# A nanobody against the molybdopterin synthase sulfur carrier subunit

## The starting design

The starting design was a 125-residue nanobody (VHH), modelled against the molybdopterin synthase sulfur carrier subunit from Caldisphaera. The structures and outcomes described here all came from prediction, and none was measured in a lab.

Target sequence: MKIKILMLGTLYLITKHFENIVDFDFEPKLIDVINYIINKHPEIKNQIINNEKLLDNLSILVNGREYRYINEGLNLILKDGDTVAIVPPAGGGIFIQ

Starting nanobody: QVQLVESGGGLVQAGGSLRLSCAASGRTDSIYAMGWFRQAPGKEREFVAAIYVRLAGSYYADSVKGRFTISRDNAKNTVYLQMNSLKPEDTAVYYCAALLDSTRSPLRPRSYDYWGQGTQVTVSS

Structure prediction before any mutation:
Amino acid sequence: MKIKILMLGTLYLITKHFENIVDFDFEPKLIDVINYIINKHPEIKNQIINNEKLLDNLSILVNGREYRYINEGLNLILKDGDTVAIVPPAGGGIFIQ
Amino acid sequence: QVQLVESGGGLVQAGGSLRLSCAASGRTDSIYAMGWFRQAPGKEREFVAAIYVRLAGSYYADSVKGRFTISRDNAKNTVYLQMNSLKPEDTAVYYCAALLDSTRSPLRPRSYDYWGQGTQVTVSS
């Protein structure tokens, strides 16, 4: 199952990756994709989570729709070809490591 | 190399509780998720619970939801399984496992790269 991951705004500047297509061997939930991103890009962890919780002002879009407006939220099961975009808050805590 | 050592198994009466521990050593920074699986005699190894090591997130088999709680202590590289309201059906060898590949399902035994030796849990009626 292929998921397109977009790292937007300051995340692109840190990771140098705008778009990645990831092939999962199962049907991931949105939370599984977020955990994948943190595992692959530990340098952006503090722009995504604090104290094991997602930042309140982090935007996560599934096919352009923000996850807070999706009934399943982070438990949404993704489909082949879905796009997950992560947008940090403007002027939020970018930390150069 | 990752080494996993389980502890906390034993004999307990139905309705009782046990807490299993799994201490990880070696290249623990490569671990993506930790899981608990169990195998009763004559049955295949089945999923019990799993936890991500970075972002809070856990999975439970339907048969243990509400009774078992997986947790972790990252400073000790240790994962726990608190087992409450135990039933005779929970009798099995419990295995700890480590998943390194973040593209694989934490619910499947075949996703996991490293396994502990197992600890026996026996629940008498």
């Amino acid at each position: 199952m292929k998921i397109k991951i977009l790292m937007l705004g300051t995340l692109y500047l840190i990771t140098k990756h705008f778009e990645n297509i990831v092939d999962f061997d199962f049907e991931p939930k949105l939370i599984d994709v977020i955990n994948y991103i943190i595992n692959k890009h530990p340098e952006i962890k503090n722009q995504i989570i604090n104290n094991e919780k997602l930042l309140d002002n982090l935007s996560i879009l599934v096919n352009g729709r923000e996850y807070r407006y999706i009934n399943e939220g982070l438990n949404l099961i993704l489909k082949d070809g879905d796009t997950v975009a992560i947008v940090p808050p403007a002027g939020g805590g970018i930390f150069i490591q | 190399q990752v080494q996993l050592v389980e502890s906390g198994g034993g004999l307990v009466q139905a309705g009782g509780s046990l807490r299993l521990s799994c201490a990880a050593s070696g290249r623990t920074d490569s671990i993506y998720a930790m899981g608990w699986f169990r195998q009763a005699p004559g049955k295949e190894r089945e999923f019990v619970a799993a936890i991500y090591v970075r972002l809070a997130g856990s999975y439970y088999a339907d048969s243990v939801k509400g009774r078992f709680t997986i947790s972790r202590d990252n400073a000790k590289n240790t994962v726990y399984l608190q087992m409450n309201s135990l039933k005779p059906e929970d009798t099995a060898v419990y295995y700890c496992a480590a998943l390194l590949d973040s593209t694989r399902s934490p619910l499947r035994p075949r996703s996991y790269d490293y396994w502990g030796q197992g600890t026996q849990v026996t629940v008498s009626s």

Residues are numbered sequentially along each chain, not by an antibody scheme.

The nanobody sat across a target helix and the loop preceding it. In CDR2, Leu55 lay against the target's Ile31, Ile34, Asn35, Ile38 and Ile49, while Tyr52 and Tyr59 hydrogen-bonded to its Asp32. Tyr32 of CDR1 rested on the same helix, and framework Arg72 formed a salt bridge with target Glu52. CDR3 followed the target's Phe24, Asp25 and Phe26, with backbone hydrogen bonds from Thr103 and Ser105 and a salt bridge from Arg108, all to Asp25.

Each candidate was made from the baseline, the best design up to that point, and compared with it.

## The Asp25 loop and the adjoining helix

R104G was computed to be strongly unfavorable. Arg104 had rested against target Asp25, and with glycine there the nanobody could not be placed with confidence. Removing a long, positive side chain beside an acidic residue, while making the backbone more flexible, may have unsettled CDR3.

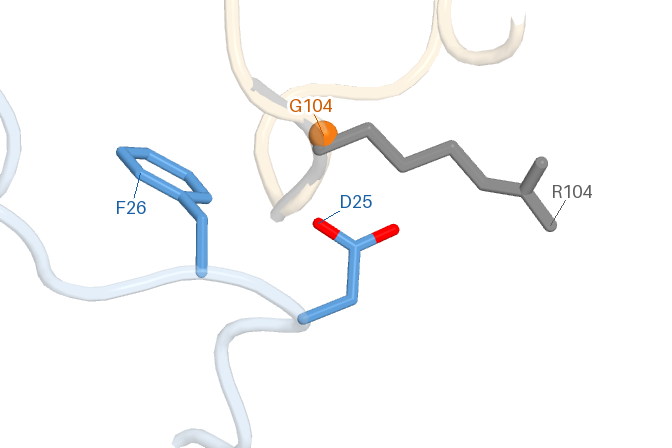
R104G near target Asp25 and Phe26, with the old side chain in gray, the new one in orange and target residues in blue. Here and below, any dashes link polar atoms that lie close in one sampled model; a bond that most other predictions lack is treated as absent in the text.

The calculation favored G57S, which became part of the baseline. Gly57 had made no consistent contact, whereas serine touched target Ile31 and hydrogen-bonded to Asn35. Nearby, binder Leu55 reached the target's Lys53 and Leu54, and binder Tyr32 reached Tyr36, although Pro106 eased away from Phe26. A small hydroxyl side chain seemed to suit this gap beside the helix.

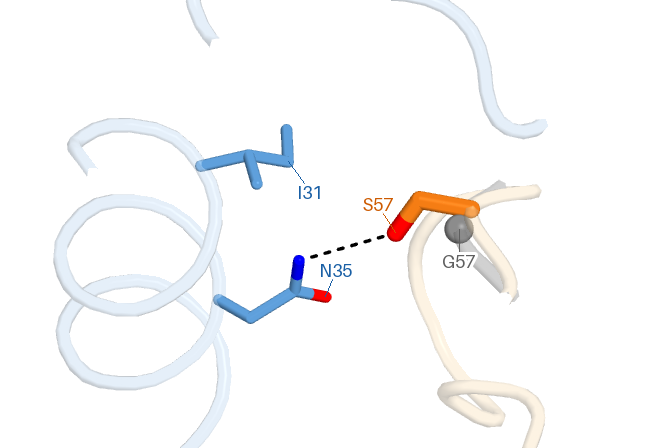
G57S beside target Ile31 and Asn35.

T103V was computed to be about neutral and was not kept. Valine, similar in shape to threonine, retained the packing on target Phe24 and Tyr36 and the backbone pairing with Asp25. Neighboring Ser102 lost its hydrogen bond to target Asn39, but the threonine hydroxyl itself appeared dispensable.

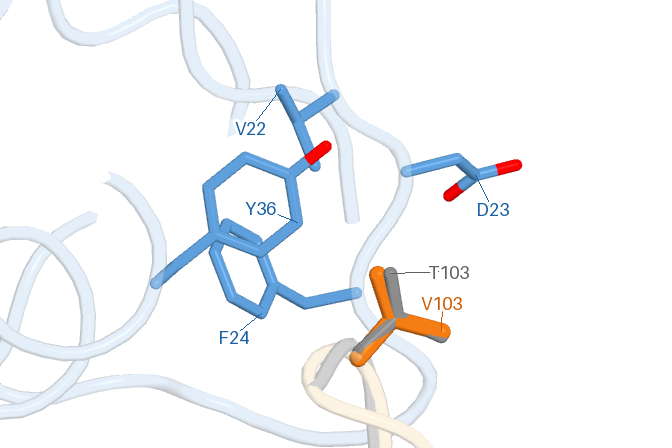
T103V with target Phe24 and Tyr36.

S57M was disfavored by the calculation. Methionine still touched target Ile31 but could not replace the hydrogen bond to Asn35. Binder Leu55 drew back from the target's Lys53 and Leu54, and binder Arg54 traded packing on Ile38 for a hydrogen bond to Asn39. The longer side chain probably shifted CDR2 out of position.

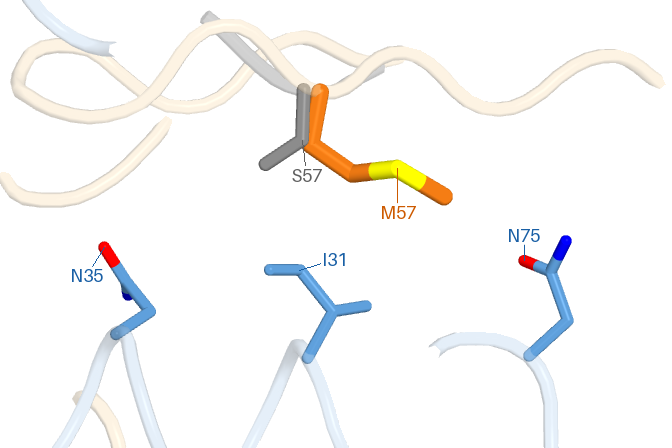
S57M near target Ile31 and Asn35.

Y32F+S57N+Y59R was also computed to be unfavorable. Without its hydroxyl, binder Phe32 lost the hydrogen bond to the backbone of target Tyr36, along with the packing there. Asn57 stayed on Ile31 but made no bond to Asn35. Arg59 formed a salt bridge with target Asp32, at the price of placing a positive charge near Lys29. Any of these changes could have contributed.

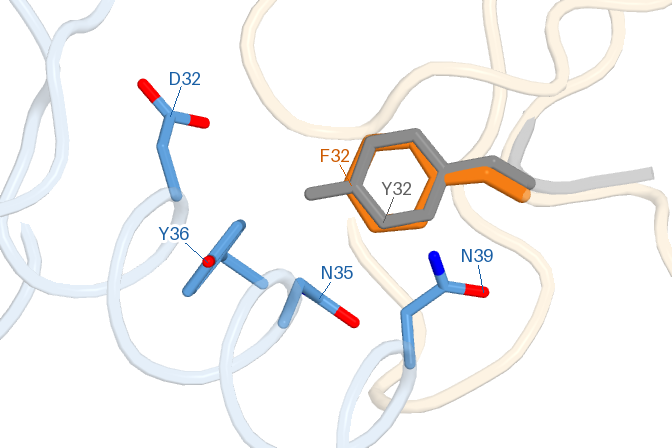
Y32F with target Asp32, Asn35, Tyr36 and Asn39.

For P106G, the calculation was strongly unfavorable. Pro106 had only grazed target Phe26, so losing that contact hardly explained the result. Farther away, the binder's Tyr32 let go of Tyr36 and its Tyr52 lost the hydrogen bond to Asp32. Proline restricts the backbone, and its role here may have been to hold CDR3 in shape.

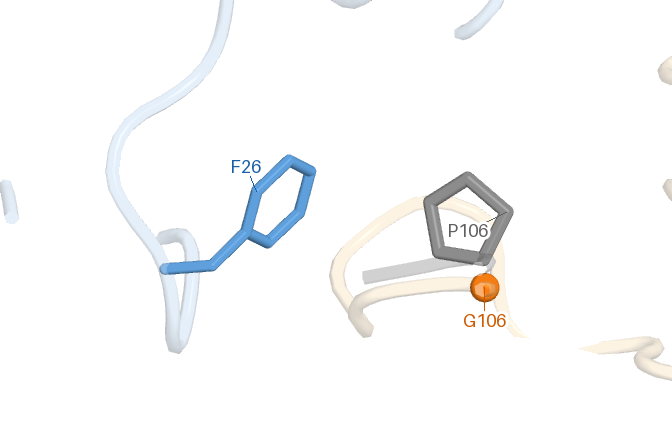
P106G beside target Phe26.

Y52S+V53R+R104K was computed to be favorable, and all three substitutions entered the baseline. Binder Tyr52 had packed on target Asp32 and Asn35 and hydrogen-bonded to Asp32; the much smaller serine bonded to Asn35 instead. Val53 had brushed target Glu52, while Arg53 found no steady partner. Lys104 kept both the positive charge and the contact with Asp25. Binder Leu55 gained packing on Ile34 and a backbone bond to Asn35, so CDR2 may have settled more closely, but the gain could not be assigned to one substitution.

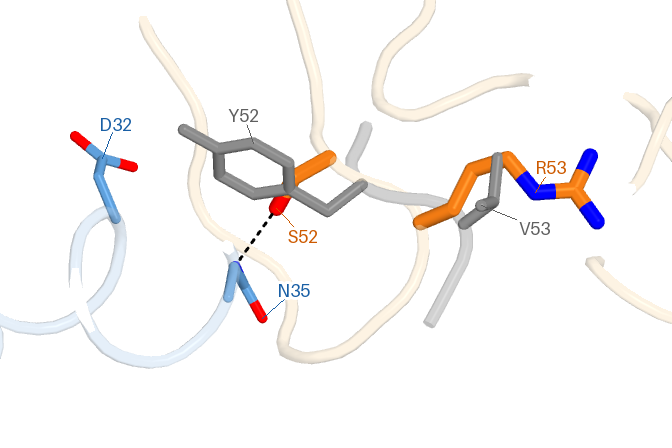
Y52S and V53R with target Asp32 and Asn35.

## The hydrophobic patch around Ile31

L55R was heavily disfavored. Leucine had been nestled among the target's Ile31, Ile34, Ile49, Lys53 and Leu54. Of these, arginine retained only Ile31, while touching Asn35 and hydrogen-bonding to the backbone of target Glu52. The binder's backbone bond to Asn35 was lost too. A long, charged side chain was evidently a poor match for this largely nonpolar patch.

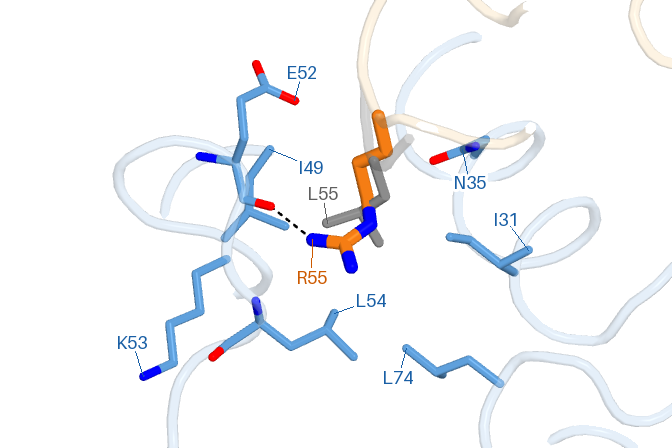
L55R among target Ile31, Asn35, Ile49, Glu52 and Leu54.

The calculation strongly disfavored L55P as well. Proline kept the backbone bond to target Asn35 and touched Ile31, Ile49, Glu52 and Leu54, but did not reach Ile34 or Lys53. Its neighbors gained backbone bonds to target Glu52, while Ser57 and Ser58 lost bonds to Asp32 and Lys29. Being nonpolar was apparently not enough: the short ring probably filled the patch less well and distorted the loop.

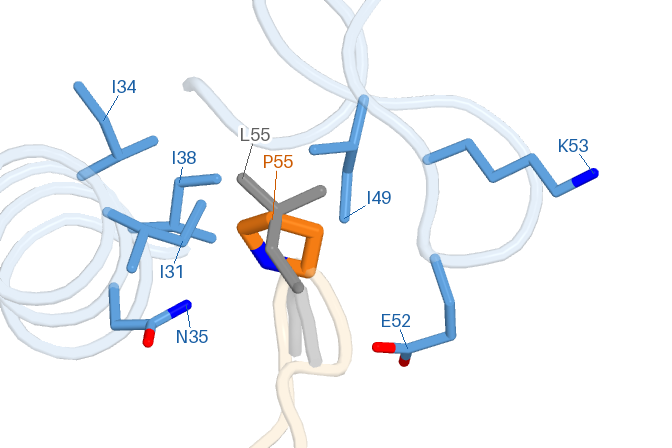
L55P with target Ile31, Ile34, Asn35, Ile49 and Glu52.

R54K+L55I+S105V was computed to be markedly unfavorable. No reliable binding arrangement emerged, so the new contacts could not be read. Previously, binder Arg54 had lain on target Ile38, Leu55 in the hydrophobic patch and Ser105 against Asp25 and Phe26. Isoleucine and valine both branch close to the backbone and might have crowded these sites, though neither was tried alone.

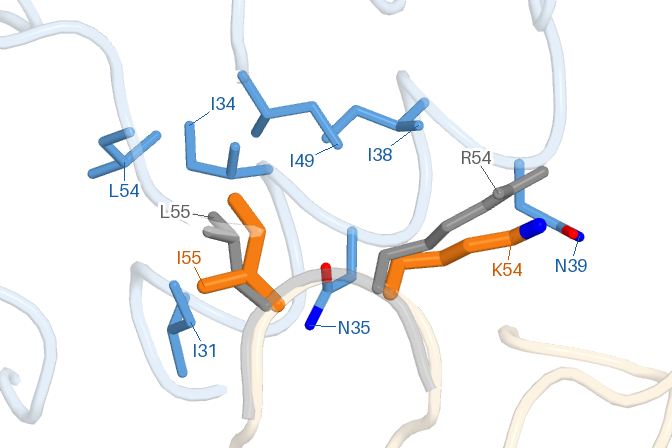
L55I and R54K near target Ile31, Ile34, Ile38 and Ile49.

## The charged residues Asp25, Lys29 and Asp32

S58D+Y59F+T103I came out unfavorable in the calculation. Asp58 preserved the backbone bond to target Lys29, and Ile103 preserved threonine's contacts with Phe24, Asp25 and Tyr36. Phe59 stayed on Lys29 but lost tyrosine's packing and hydrogen bond with target Asp32. The missing hydroxyl was the most visible cost, although its effect was not isolated.

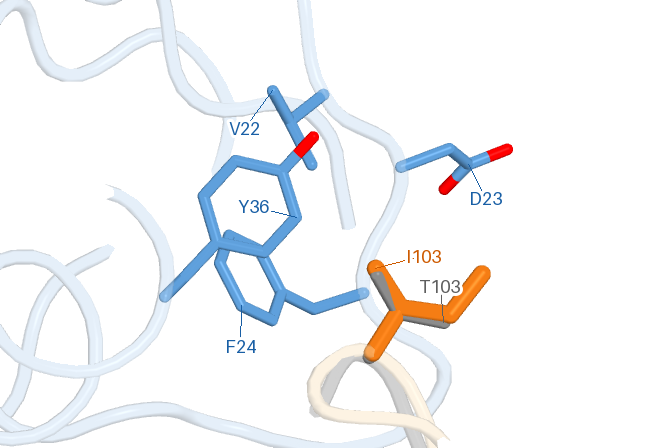
T103I with target Phe24 and Tyr36.

R108F was strongly disfavored by the calculation. Arg108 had held target Asp25 through both a salt bridge and a hydrogen bond to its backbone. A phenyl ring can supply neither, and the prediction no longer settled on a trustworthy placement. This suggested that the charge pair helped anchor CDR3.

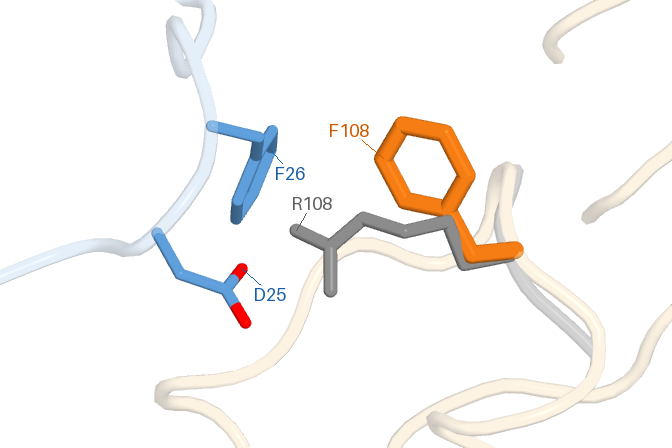
R108F laid onto the earlier design's pose, near target Asp25 and Phe26.

Y32N+Y59L+L100F was computed to be highly unfavorable. It removed binder Tyr32 from the target's Asp32, Asn35 and Asn39, and Tyr59 from Lys29 and Asp32. It also enlarged Leu100, which had only skimmed Asn39. The resulting complex was too uncertain to interpret, but losing both tyrosines plausibly left too little support along the helix.

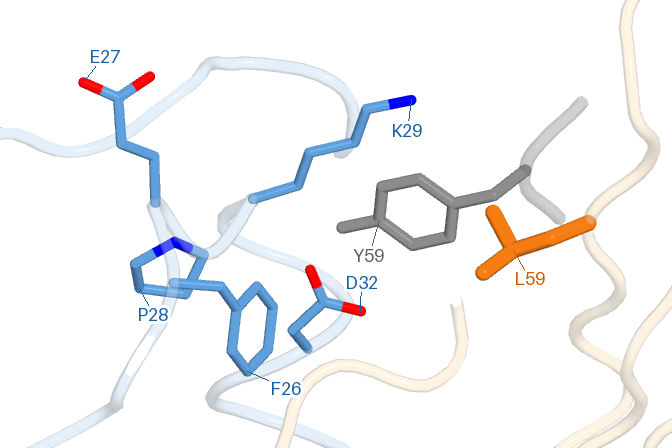
Y59L near target Lys29 and Asp32.

## The helix from Asn35 to Asn39, and CDR3

R54Q+Y59E+S102L was neither favored nor disfavored, and the baseline stayed. Binder Arg54 had been close to the like-charged target Lys45; glutamine hydrogen-bonded to that lysine and still lay on Ile38. Glu59 exchanged tyrosine's contacts for a salt bridge with Lys29. Leu102 touched Asn35 as well as Tyr36, while binder Tyr32 lost contacts with target Asp32 and Asn35. Gains and losses may have cancelled.

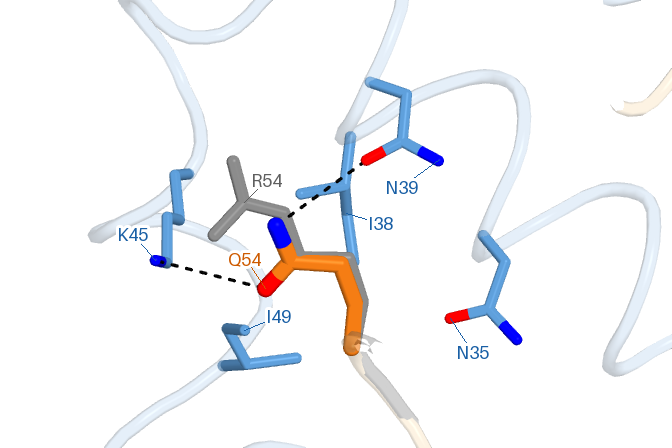
R54Q with target Ile38, Asn39 and Lys45.

R54I was favored by the calculation and carried forward. Isoleucine kept arginine's contact with target Ile38, added packing on Asn35 and Asn39, and removed the positive charge near Lys45. Better packing and less repulsion probably outweighed the loss of binder Tyr32's hydrogen bond to the backbone of target Asp32.

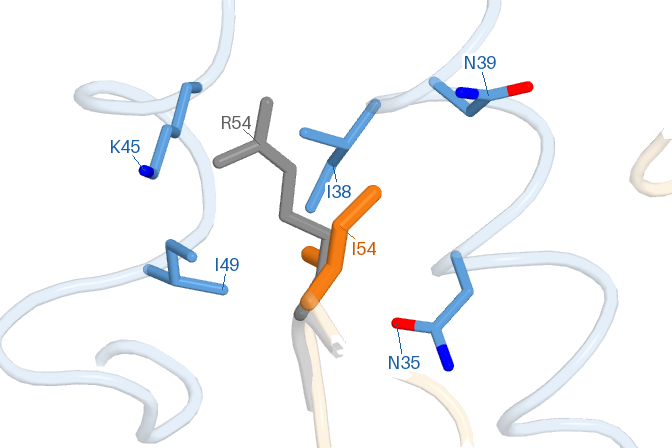
R54I against target Asn35, Ile38 and Asn39, with Lys45 nearby.

Y32W+S105Y+R108H was computed to be very unfavorable. Binder Tyr32 had packed on target Asn35 and Asn39, but the larger tryptophan only brushed the helix. Tyr105 retained serine's contacts with Asp25 and Phe26. His108, shorter than arginine and usually uncharged, no longer held Asp25, and Lys104 also left that residue. The result agreed with R108F, though the other substitutions may have shared responsibility.

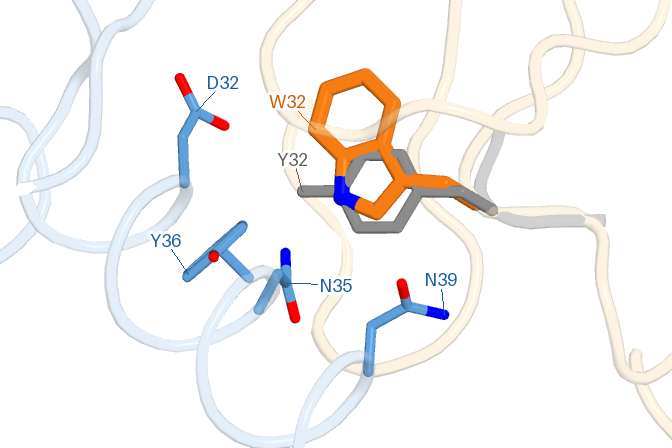
Y32W near target Asp32, Asn35, Tyr36 and Asn39.

The calculation sharply disfavored S52Y+Y59F+S102I. Restored binder Tyr52 hydrogen-bonded to target Asp32 in place of serine's bond to Asn35. Phe59 lost its hold on Lys29 and scarcely met Asp32, while Ile102 kept Tyr36 but gave up serine's contacts with Asn39. Binder Ile54 also withdrew from Asn35 and Asn39. The added bulk may have lifted the nanobody from the helix, but no single cause could be separated.

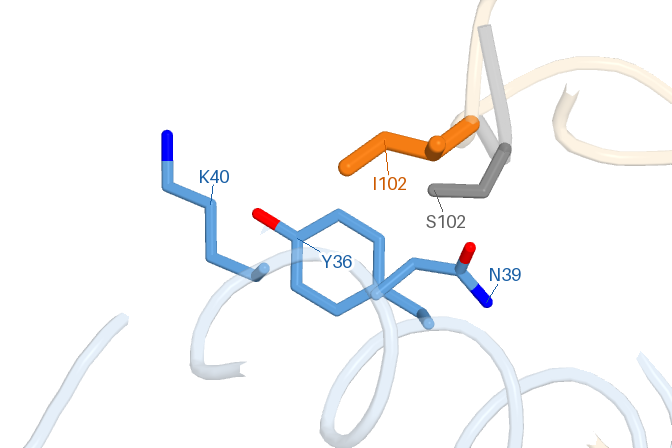
S102I with target Tyr36 and Asn39.

L107P made essentially no computed difference and was not adopted. Neither leucine nor proline made steady contact with the target. Lys104 slipped off target Asp25 without an evident penalty, which suggested that the earlier cost of R104G involved more than that contact.

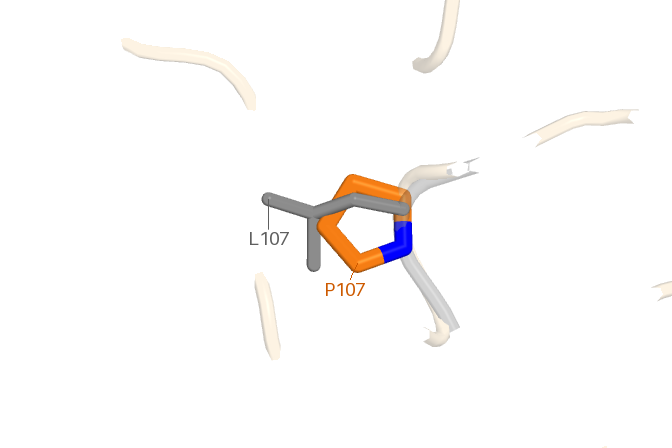
L107P, with no target residue close enough to be drawn.

## The resulting complex

The best design carried Y52S+V53R+R54I+G57S+R104K. It was computed to be far more favorable than the start, with a confidently predicted interface. In this model, Ser57 hydrogen-bonded to target Lys29 and Asp32, and Ser52 to Asn35.

Final nanobody: QVQLVESGGGLVQAGGSLRLSCAASGRTDSIYAMGWFRQAPGKEREFVAAISRILASSYYADSVKGRFTISRDNAKNTVYLQMNSLKPEDTAVYYCAALLDSTKSPLRPRSYDYWGQGTQVTVSS

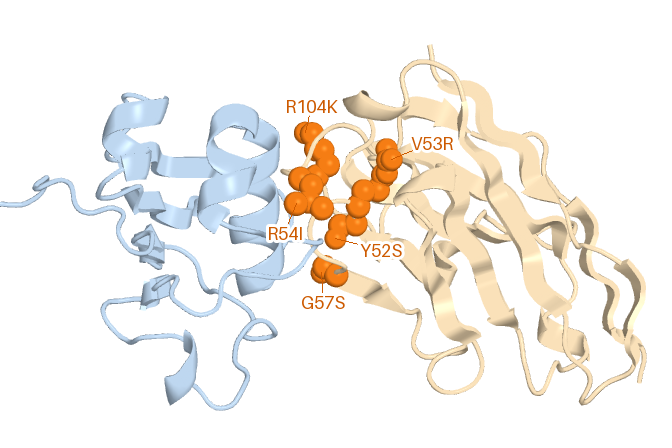
The whole final complex, with the target in pale blue, the binder in pale orange and side chains that differ from the start as orange spheres.

## What the predictions favored against this target

On the helix side, the predictions favored leucine at binder position 55, filling the patch formed by the target's Ile31, Ile34, Ile49 and Leu54. Next to it they preferred nonpolar isoleucine at 54, lying on Ile38 without a charge to oppose Lys45. Small, polar serine suited 57, and the best design also had serine at 52. Tyrosines at 32 and 59 covered the helix and its approach, although neither was replaced alone and glutamate at 59 appeared in a neutral combination.

At the target's Asp25 loop, they favored arginine at binder position 108, proline at 106 and a long, basic residue at 104. Positions 103 and 105 bonded through their backbones, and 103 accepted either threonine or valine against Phe24 and Tyr36. Position 107 made no steady contact and tolerated proline.

The clearest substitutions to avoid, according to the predictions, were arginine or proline at 55, methionine at 57, glycine at 104 or 106, and phenylalanine in place of the arginine that paired with target Asp25.